The starting design is a helical minibinder of 77 residues, and the model cannot place it with any confidence on its target, dUTP diphosphatase. All structures and binding outcomes here come from computer prediction, with nothing measured in the lab.

Target sequence: MIYVKVKRLHPAAKLPAYATSGSAAMDFEAVEIKPCVDSNGAISSSWWVYTGLAMEIPPGWCLKLYPRSGLGCKKHTRLANCVGIIDSDYRGEIMAKLITDPGGEGVCLKPGMAVMQGIFERVEQVSLVEVEELNETERGAGGFGSTSEGHFEIKRSPLQYEKL

Starting binder: NKKLRELMNELRQLRKEQDAKKFKKIYYKLVRRYKRLKKEIKSDDEDIKDMFYNLELIIKANMEKLEELIEEDKARQ

In silico complex, binder last:
């Protein structure tokens, strides 16, 4: 069991919680929601959501922020960066940008709503060792839905540079 | 509701305006239309209520932009 120190930055901020004992993720409620501006200067179908919380995540851990399934599946609203990664040395406010895709034009994000969910994960930095060869495996370069009859390999074609 | 969608789009596009006087004129015209539509459209439909909430959020964002534009004009004088 790790302990994560949490600081309220806003008097209305609410600590995240697991919904049940079997929940993998904590629900994060917004304390404030602001519409975004697109590259043309117009107000877009994107939202900044602010939790009013800052966290002290232990070294060797991170927080990953994910869309809530109901908001994504029913309201076409997701995190702009797919997954928010909160590093152990980040002390700023936990916030995210949500995007509403076509079909979600009526979505309403209000303070007090659970707008995303988070999972605390152990992470370890690695040192890369460059090699000329890798070991052989049965999978080899196979992936992307391999069948039981054999391996499906996806190979990049080299770029062919035409003479200038 | 088509009228609410049209108002929403006009409010979103308003932010592109950089002239404080023109912005202010359009802003209050759109807010007046919002107030008229809110009085005329009476619905228990959650989608309609959510659209009015979203319109108010966008109106607030535009007021903040207007305040910025007014301050920028003062700094240039």
């Amino acid at each position: 069991m790790i302990y994560v120190k949490v600081k309220r930055l806003h008097p209305a901020a609410k600590l995240p919680a697991y919904a049940t004992s079997g929940s993998a993720a904590m629900d994060f409620e917004a304390v404030e929601i602001k519409p975004c501006v697109d590259s043309n200067g117009a107000i877009s179908s994107s939202w900044w959501v602010y939790t009013g919380l800052a966290m002290e995540i232990p070294p060797g851990w991170c927080l990953k922020l994910y869309p809530r399934s109901g908001l994504g599946c029913k309201k076409h609203t997701r995190l702009a960066n797919c997954v928010g990664i909160i590093d152990s040395d980040y002390r700023g406010e936990i916030m995210a940008k949500l995007i509403t895709d076509p079909g979600g034009e009526g979505v309403c994000l209000k303070p007090g709503m659970a707008v995303m969910q988070g999972i605390f994960e152990r992470v370890e930095q690695v040192s890369l060792v460059e090699v000329e060869e890798l070991n052989e495996t049965e999978r080899g370069a196979g992936g992307f839905g391999s069948t039981s009859e054999g391996h499906f390999e996806i190979k990049r074609s080299p770029l062919q540079y035409e003479k200038l | 509701n088509k009228k609410l969608r049209e108002l929403m789009n006009e409010l979103r596009q308003l932010r592109k305006e950089q002239d404080a006087k023109k912005f202010k004129k359009i802003y209050y015209k759109l807010v007046r239309r919002y107030k008229r539509l809110k009085k005329e459209i009476k619905s228990d439909d959650e989608d309609i209520k959510d659209m009015f909430y979203n319109l108010e959020l966008i109106i607030k964002a535009n007021m903040e932009k207007l305040e910025e534009l007014i301050e920028e004009d003062k700094a240039r004088q």

Each mutant is built on the baseline, the best design so far, and compared with it.

## Mutant 1: K16R/L57Y

Binder K16, in helix 1, becomes arginine, and L57, in helix 3, becomes tyrosine. Neither has reliable contacts to begin with. The pair is expected to reduce affinity and is dropped. The binder still has no settled position, so neither mutation can be singled out.

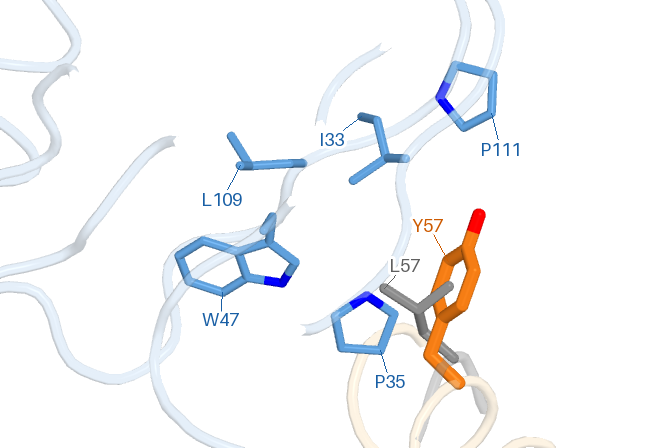
A close view of L57Y, with the old side chain in gray, the new one in orange, and target residues I33, P35, W47, L109 and P111 in blue. Dashes in these pictures mark polar contacts in a single prediction; the discussion ignores those that don't recur across predictions.

## Mutant 2: K16L

The same lysine, still without a defined partner, gives way to hydrophobic leucine. Predicted binding is weaker. The placement stays uncertain, leaving no contacts to explain why.

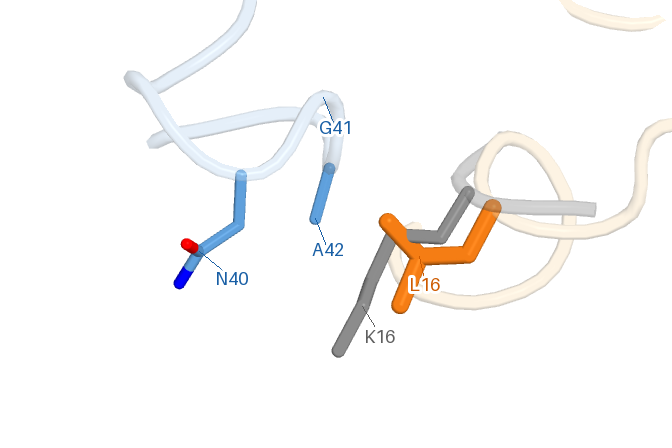
K16L with target residues N40, G41 and A42.

## Mutant 3: R15Y

Next door in helix 1, R15 also has no established contacts, and it becomes tyrosine. This mutant comes out far ahead in the prediction and is the new baseline.

The binder now takes a definite position, with Y15 resting against V37 and I43 in a target loop. A broad aromatic ring probably covers these hydrophobic side chains better than a flexible, charged arginine can.

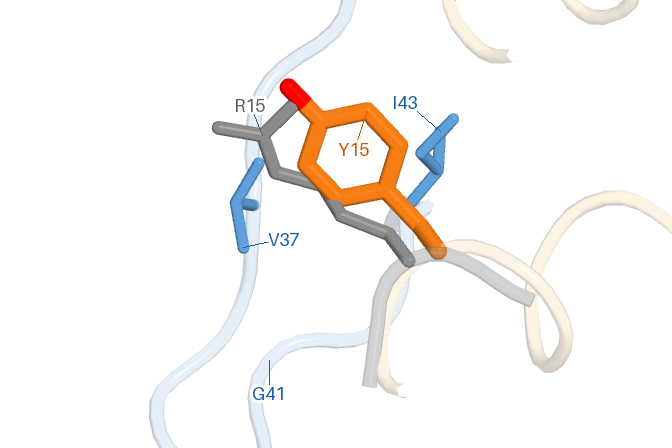
R15Y beside V37, G41 and I43 of the target.

## Mutant 4: L57Y

With the binder docked, its L57 lies against P35 on a target strand. Tyrosine here, now tried alone, is expected to hurt, so leucine stays. The ring touches target I33 and P111 instead of P35. Perhaps the larger side chain fits awkwardly in this setting, though the contacts do not show why.

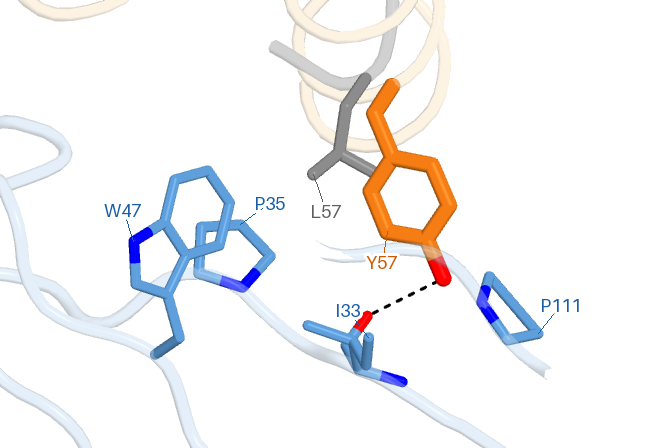
L57Y among target residues I33, P35, W47 and P111.

## Mutant 5: N62L

Binder N62, in helix 3, only grazes target I43 and is replaced by leucine. Predicted binding is about the same, and the baseline stands.

L62 does pack against I43. Binder D50 also gains a salt bridge to target K75, while binder Y53 and N54 reach target L109 and W47, respectively. However, binder R12 loses its hydrogen bond to target S45, and L57 leaves P35. The gains and losses may simply cancel.

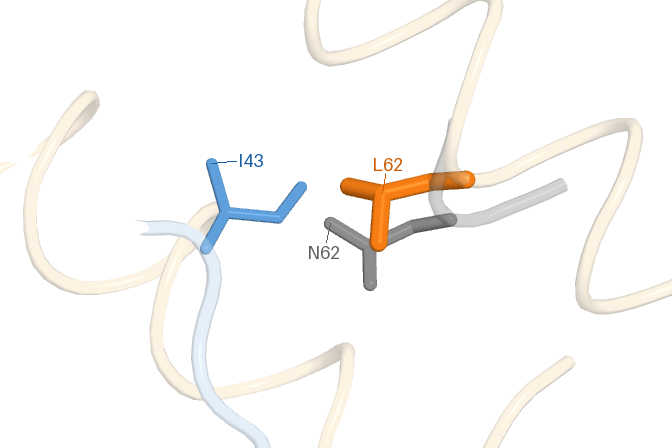
N62L next to the target's I43.

## Mutant 6: R12W

R12, in the binder's first helix, packs against target I43, shares a backbone-to-backbone hydrogen bond with it, and also hydrogen-bonds to S45. Swapping in tryptophan is expected to reduce affinity sharply. The binder no longer docks reliably, plausibly because the rigid double ring cannot fit where the two chains come so close.

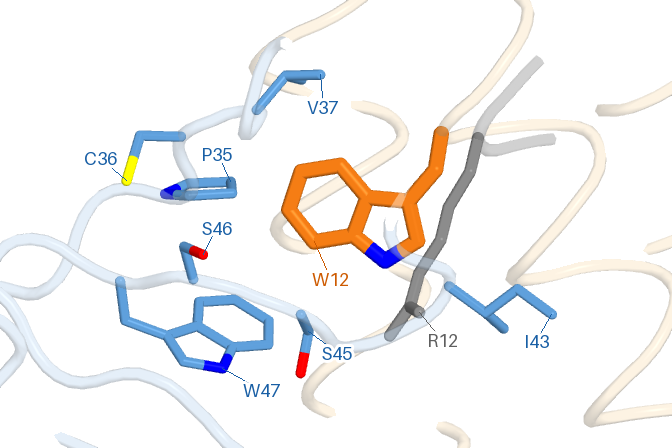
R12W and the surrounding target residues, including V37, I43, S45 and W47.

## Mutant 7: R5N

Earlier in helix 1, binder R5 has no lasting contact with the target. Changing it to asparagine leaves predicted affinity essentially unchanged, and it is not kept. N5 finds no steady partner either, as suits a position outside the core of the interface.

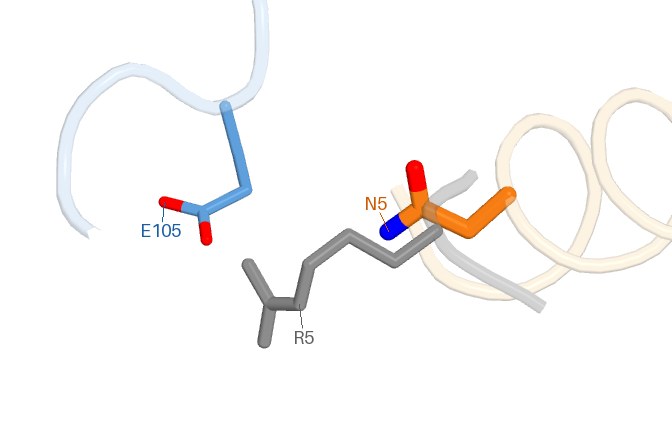
R5N shown with target E105.

## Mutant 8: R12A

Alanine trims away most of binder R12, the residue that contacts target I43 and S45. The mutant falls behind in the prediction. A12 keeps the backbone hydrogen bond and the packing with I43 but makes no bond to S45. That bond also disappears with N62L at no net cost, so arginine's wider coverage of the loop may matter too.

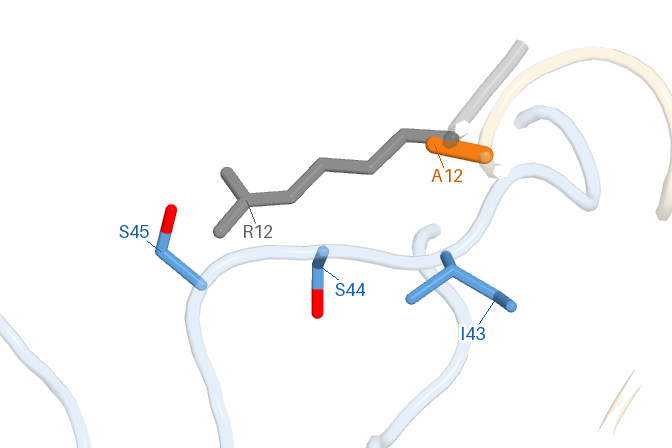
R12A alongside target I43, S44 and S45.

## Mutant 9: D50Q

Binder D50, in helix 3, sits against C108 in a second target loop. Glutamine removes its charge and adds length. The prediction is about level, so aspartate remains.

Q50 still touches C108. Binder N54 and I58 pick up target W47, R12 trades its hydrogen bond to target S45 for packing, and L57 loses target P35. The negative charge seems dispensable, but this reshuffle offers no clear advantage.

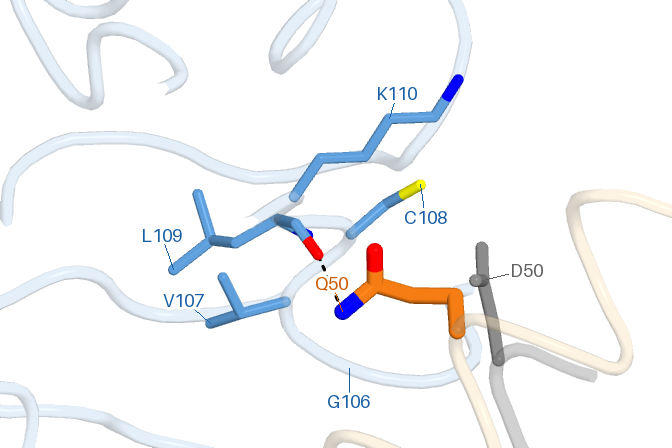
D50Q with the target stretch from G106 to K110.

## Mutant 10: K16Y

In the docked baseline, binder K16 lies along target N40, G41 and A42. With tyrosine in its place, predicted binding is much weaker, and the model loses track of where the binder sits. A slender lysine may follow this small-residue stretch of loop in a way that a ring cannot.

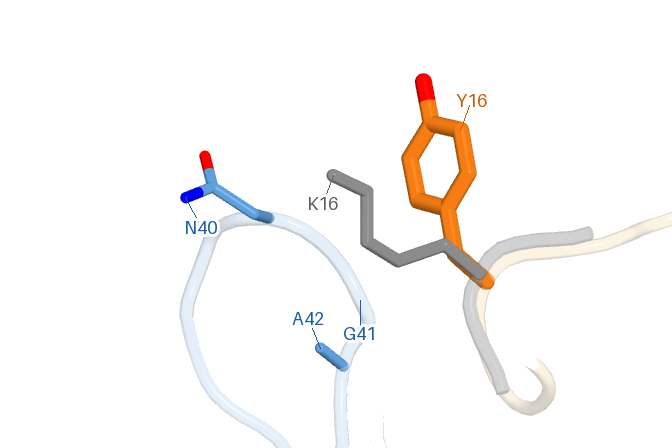
K16Y near N40, G41 and A42 on the target.

## Mutant 11: Q13F

Q13, in binder helix 1, just brushes target A42 and is changed to phenylalanine. This is expected to hurt badly. No dependable binding arrangement remains, suggesting that a lightly touching position can still lack room for a bulky hydrophobic group.

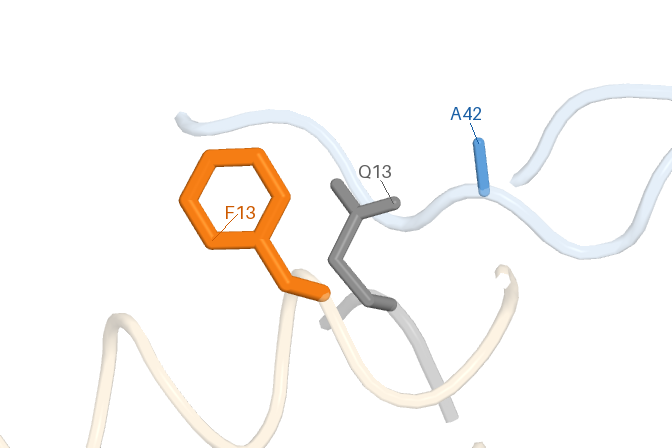
Q13F beside target A42.

## Mutant 12: R12K

Lysine preserves the positive charge of binder R12, whose partners are target I43 and S45. The mutant comes out behind in the prediction. K12 retains both interactions with I43 but does not bond to S45, and binder L57 slips off target P35. Charge alone appears insufficient, and arginine's flat guanidinium tip may suit this loop better.

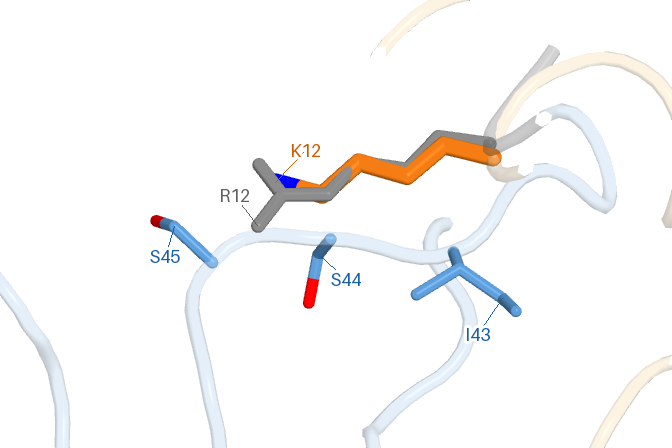
R12K with I43, S44 and S45 of the target.

## Mutant 13: Y15V

Binder Y15, which covers target V37 and I43, is shortened to valine. Predicted affinity drops steeply. The binder's position becomes uncertain again. Valine is hydrophobic, but it probably lacks the reach to span both residues, and it is also less suited to a helix.

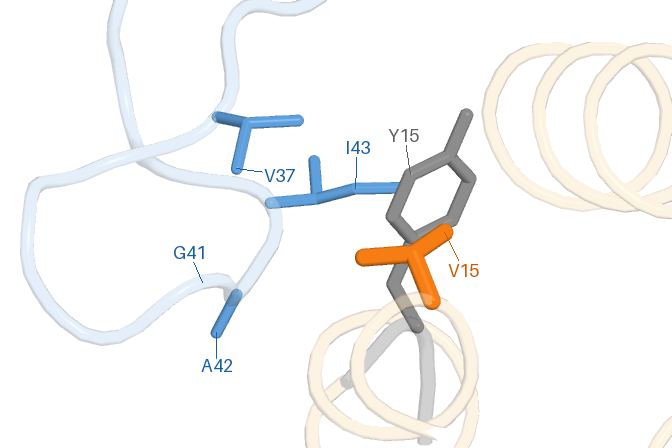
Y15V near target V37, G41, A42 and I43.

## Mutant 14: D50N/L57Y

Two helix 3 residues change together: binder D50, which touches target C108, and L57, which touches P35. The combination is expected to enhance affinity and becomes the baseline.

N50 stays on C108, while Y57 packs against target I33, W47 and L109 and hydrogen-bonds to the L109 backbone. Binder Y53 shifts from target C108 to P111, R5 gains a salt bridge to target E105, and R12 packs on target S45 instead of hydrogen-bonding to it.

Since L57Y alone is predicted to hurt, a small neutral amide at position 50 may let the ring settle differently. D50N is never tried alone, so its effect without the tyrosine is unknown.

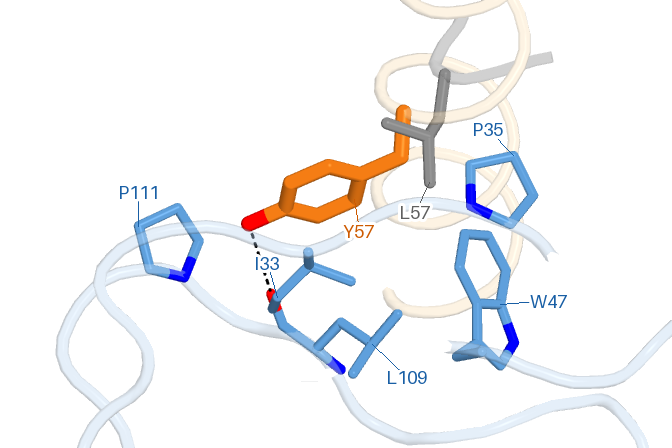
The L57Y mutation of this pair, with target I33, P35, W47, L109 and P111.

## Mutant 15: N54Q

Binder N54, in helix 3, packs against target W47 and hydrogen-bonds to the backbone of V107. Glutamine lengthens it by one carbon. Predicted binding is stronger, and the mutation is carried forward.

Q54 keeps both interactions and also reaches target L109, although the salt bridge from binder R5 to target E105 is lost. The extra length likely adds packing while leaving the amide able to bond.

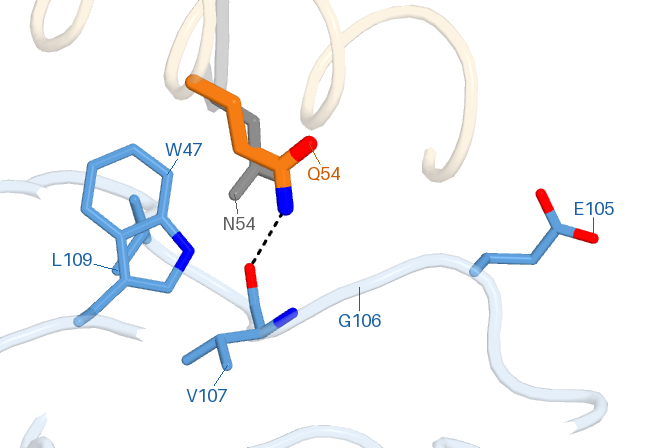
N54Q among target residues W47, V107 and L109.

## Mutant 16: Y15M/K16L

Binder Y15, on target V37 and I43, becomes methionine, while K16, along target N40 to A42, becomes leucine. The prediction puts this mutant far behind, and the baseline holds. With no trustworthy placement left, the blame cannot be divided, although other replacements of Y15 and K16 are also predicted to hurt.

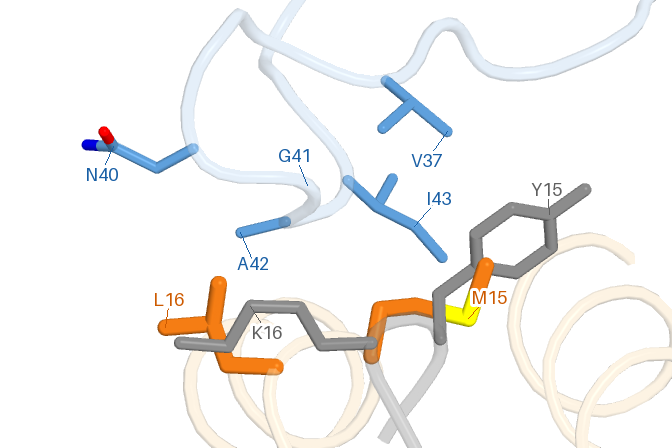
Y15M/K16L with target V37 and the run from N40 to I43.

## The resulting design

The best design is mutant 15, carrying R15Y/D50N/N54Q/L57Y. It docks confidently and is predicted to bind far more strongly than the start.

Final binder: NKKLRELMNELRQLYKEQDAKKFKKIYYKLVRRYKRLKKEIKSDDEDIKNMFYQLEYIIKANMEKLEELIEEDKARQ

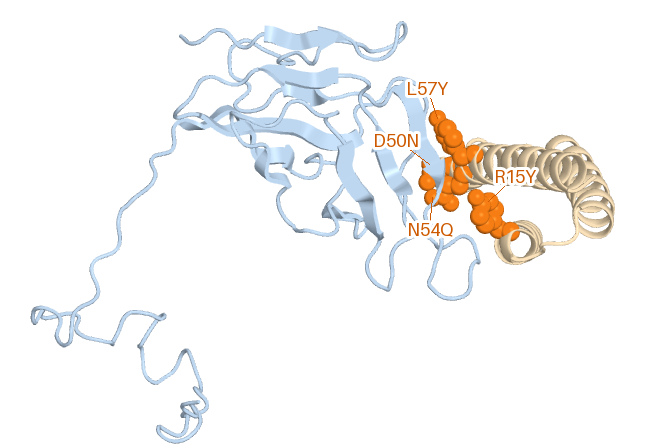
The whole final complex, with the target in pale blue, the binder in pale orange, and side chains that differ from the start as orange spheres.

On helix 1, the predictions favor a large aromatic side chain at binder position 15, with tyrosine covering target V37 and I43. They favor long, flexible neighbors: R12 against target I43 and S45, with a backbone bond to I43, and K16 along target N40 to A42.

On helix 3, they favor neutral amides facing the target's backbone. In the final model, N50 bonds to target V107 and L109, and Q54 bonds to V107 while packing on W47 and L109. Hydrophobic contacts surround them: binder Y53 on target L109 to P111, Y57 on I33, W47 and L109, I58 on I43 and W47, and A61 on P35. Y57 is favored only in the company of N50. Binder D47 remains near the like-charged target E105, a possible but untested weakness.

The predictions argue against bulky rings at binder positions 12, 13 and 16, against shortening R12, and against giving up the ring at 15. Above all, they favor an aromatic anchor on the target's V37 and I43, supported by amides that meet the backbone of its second loop.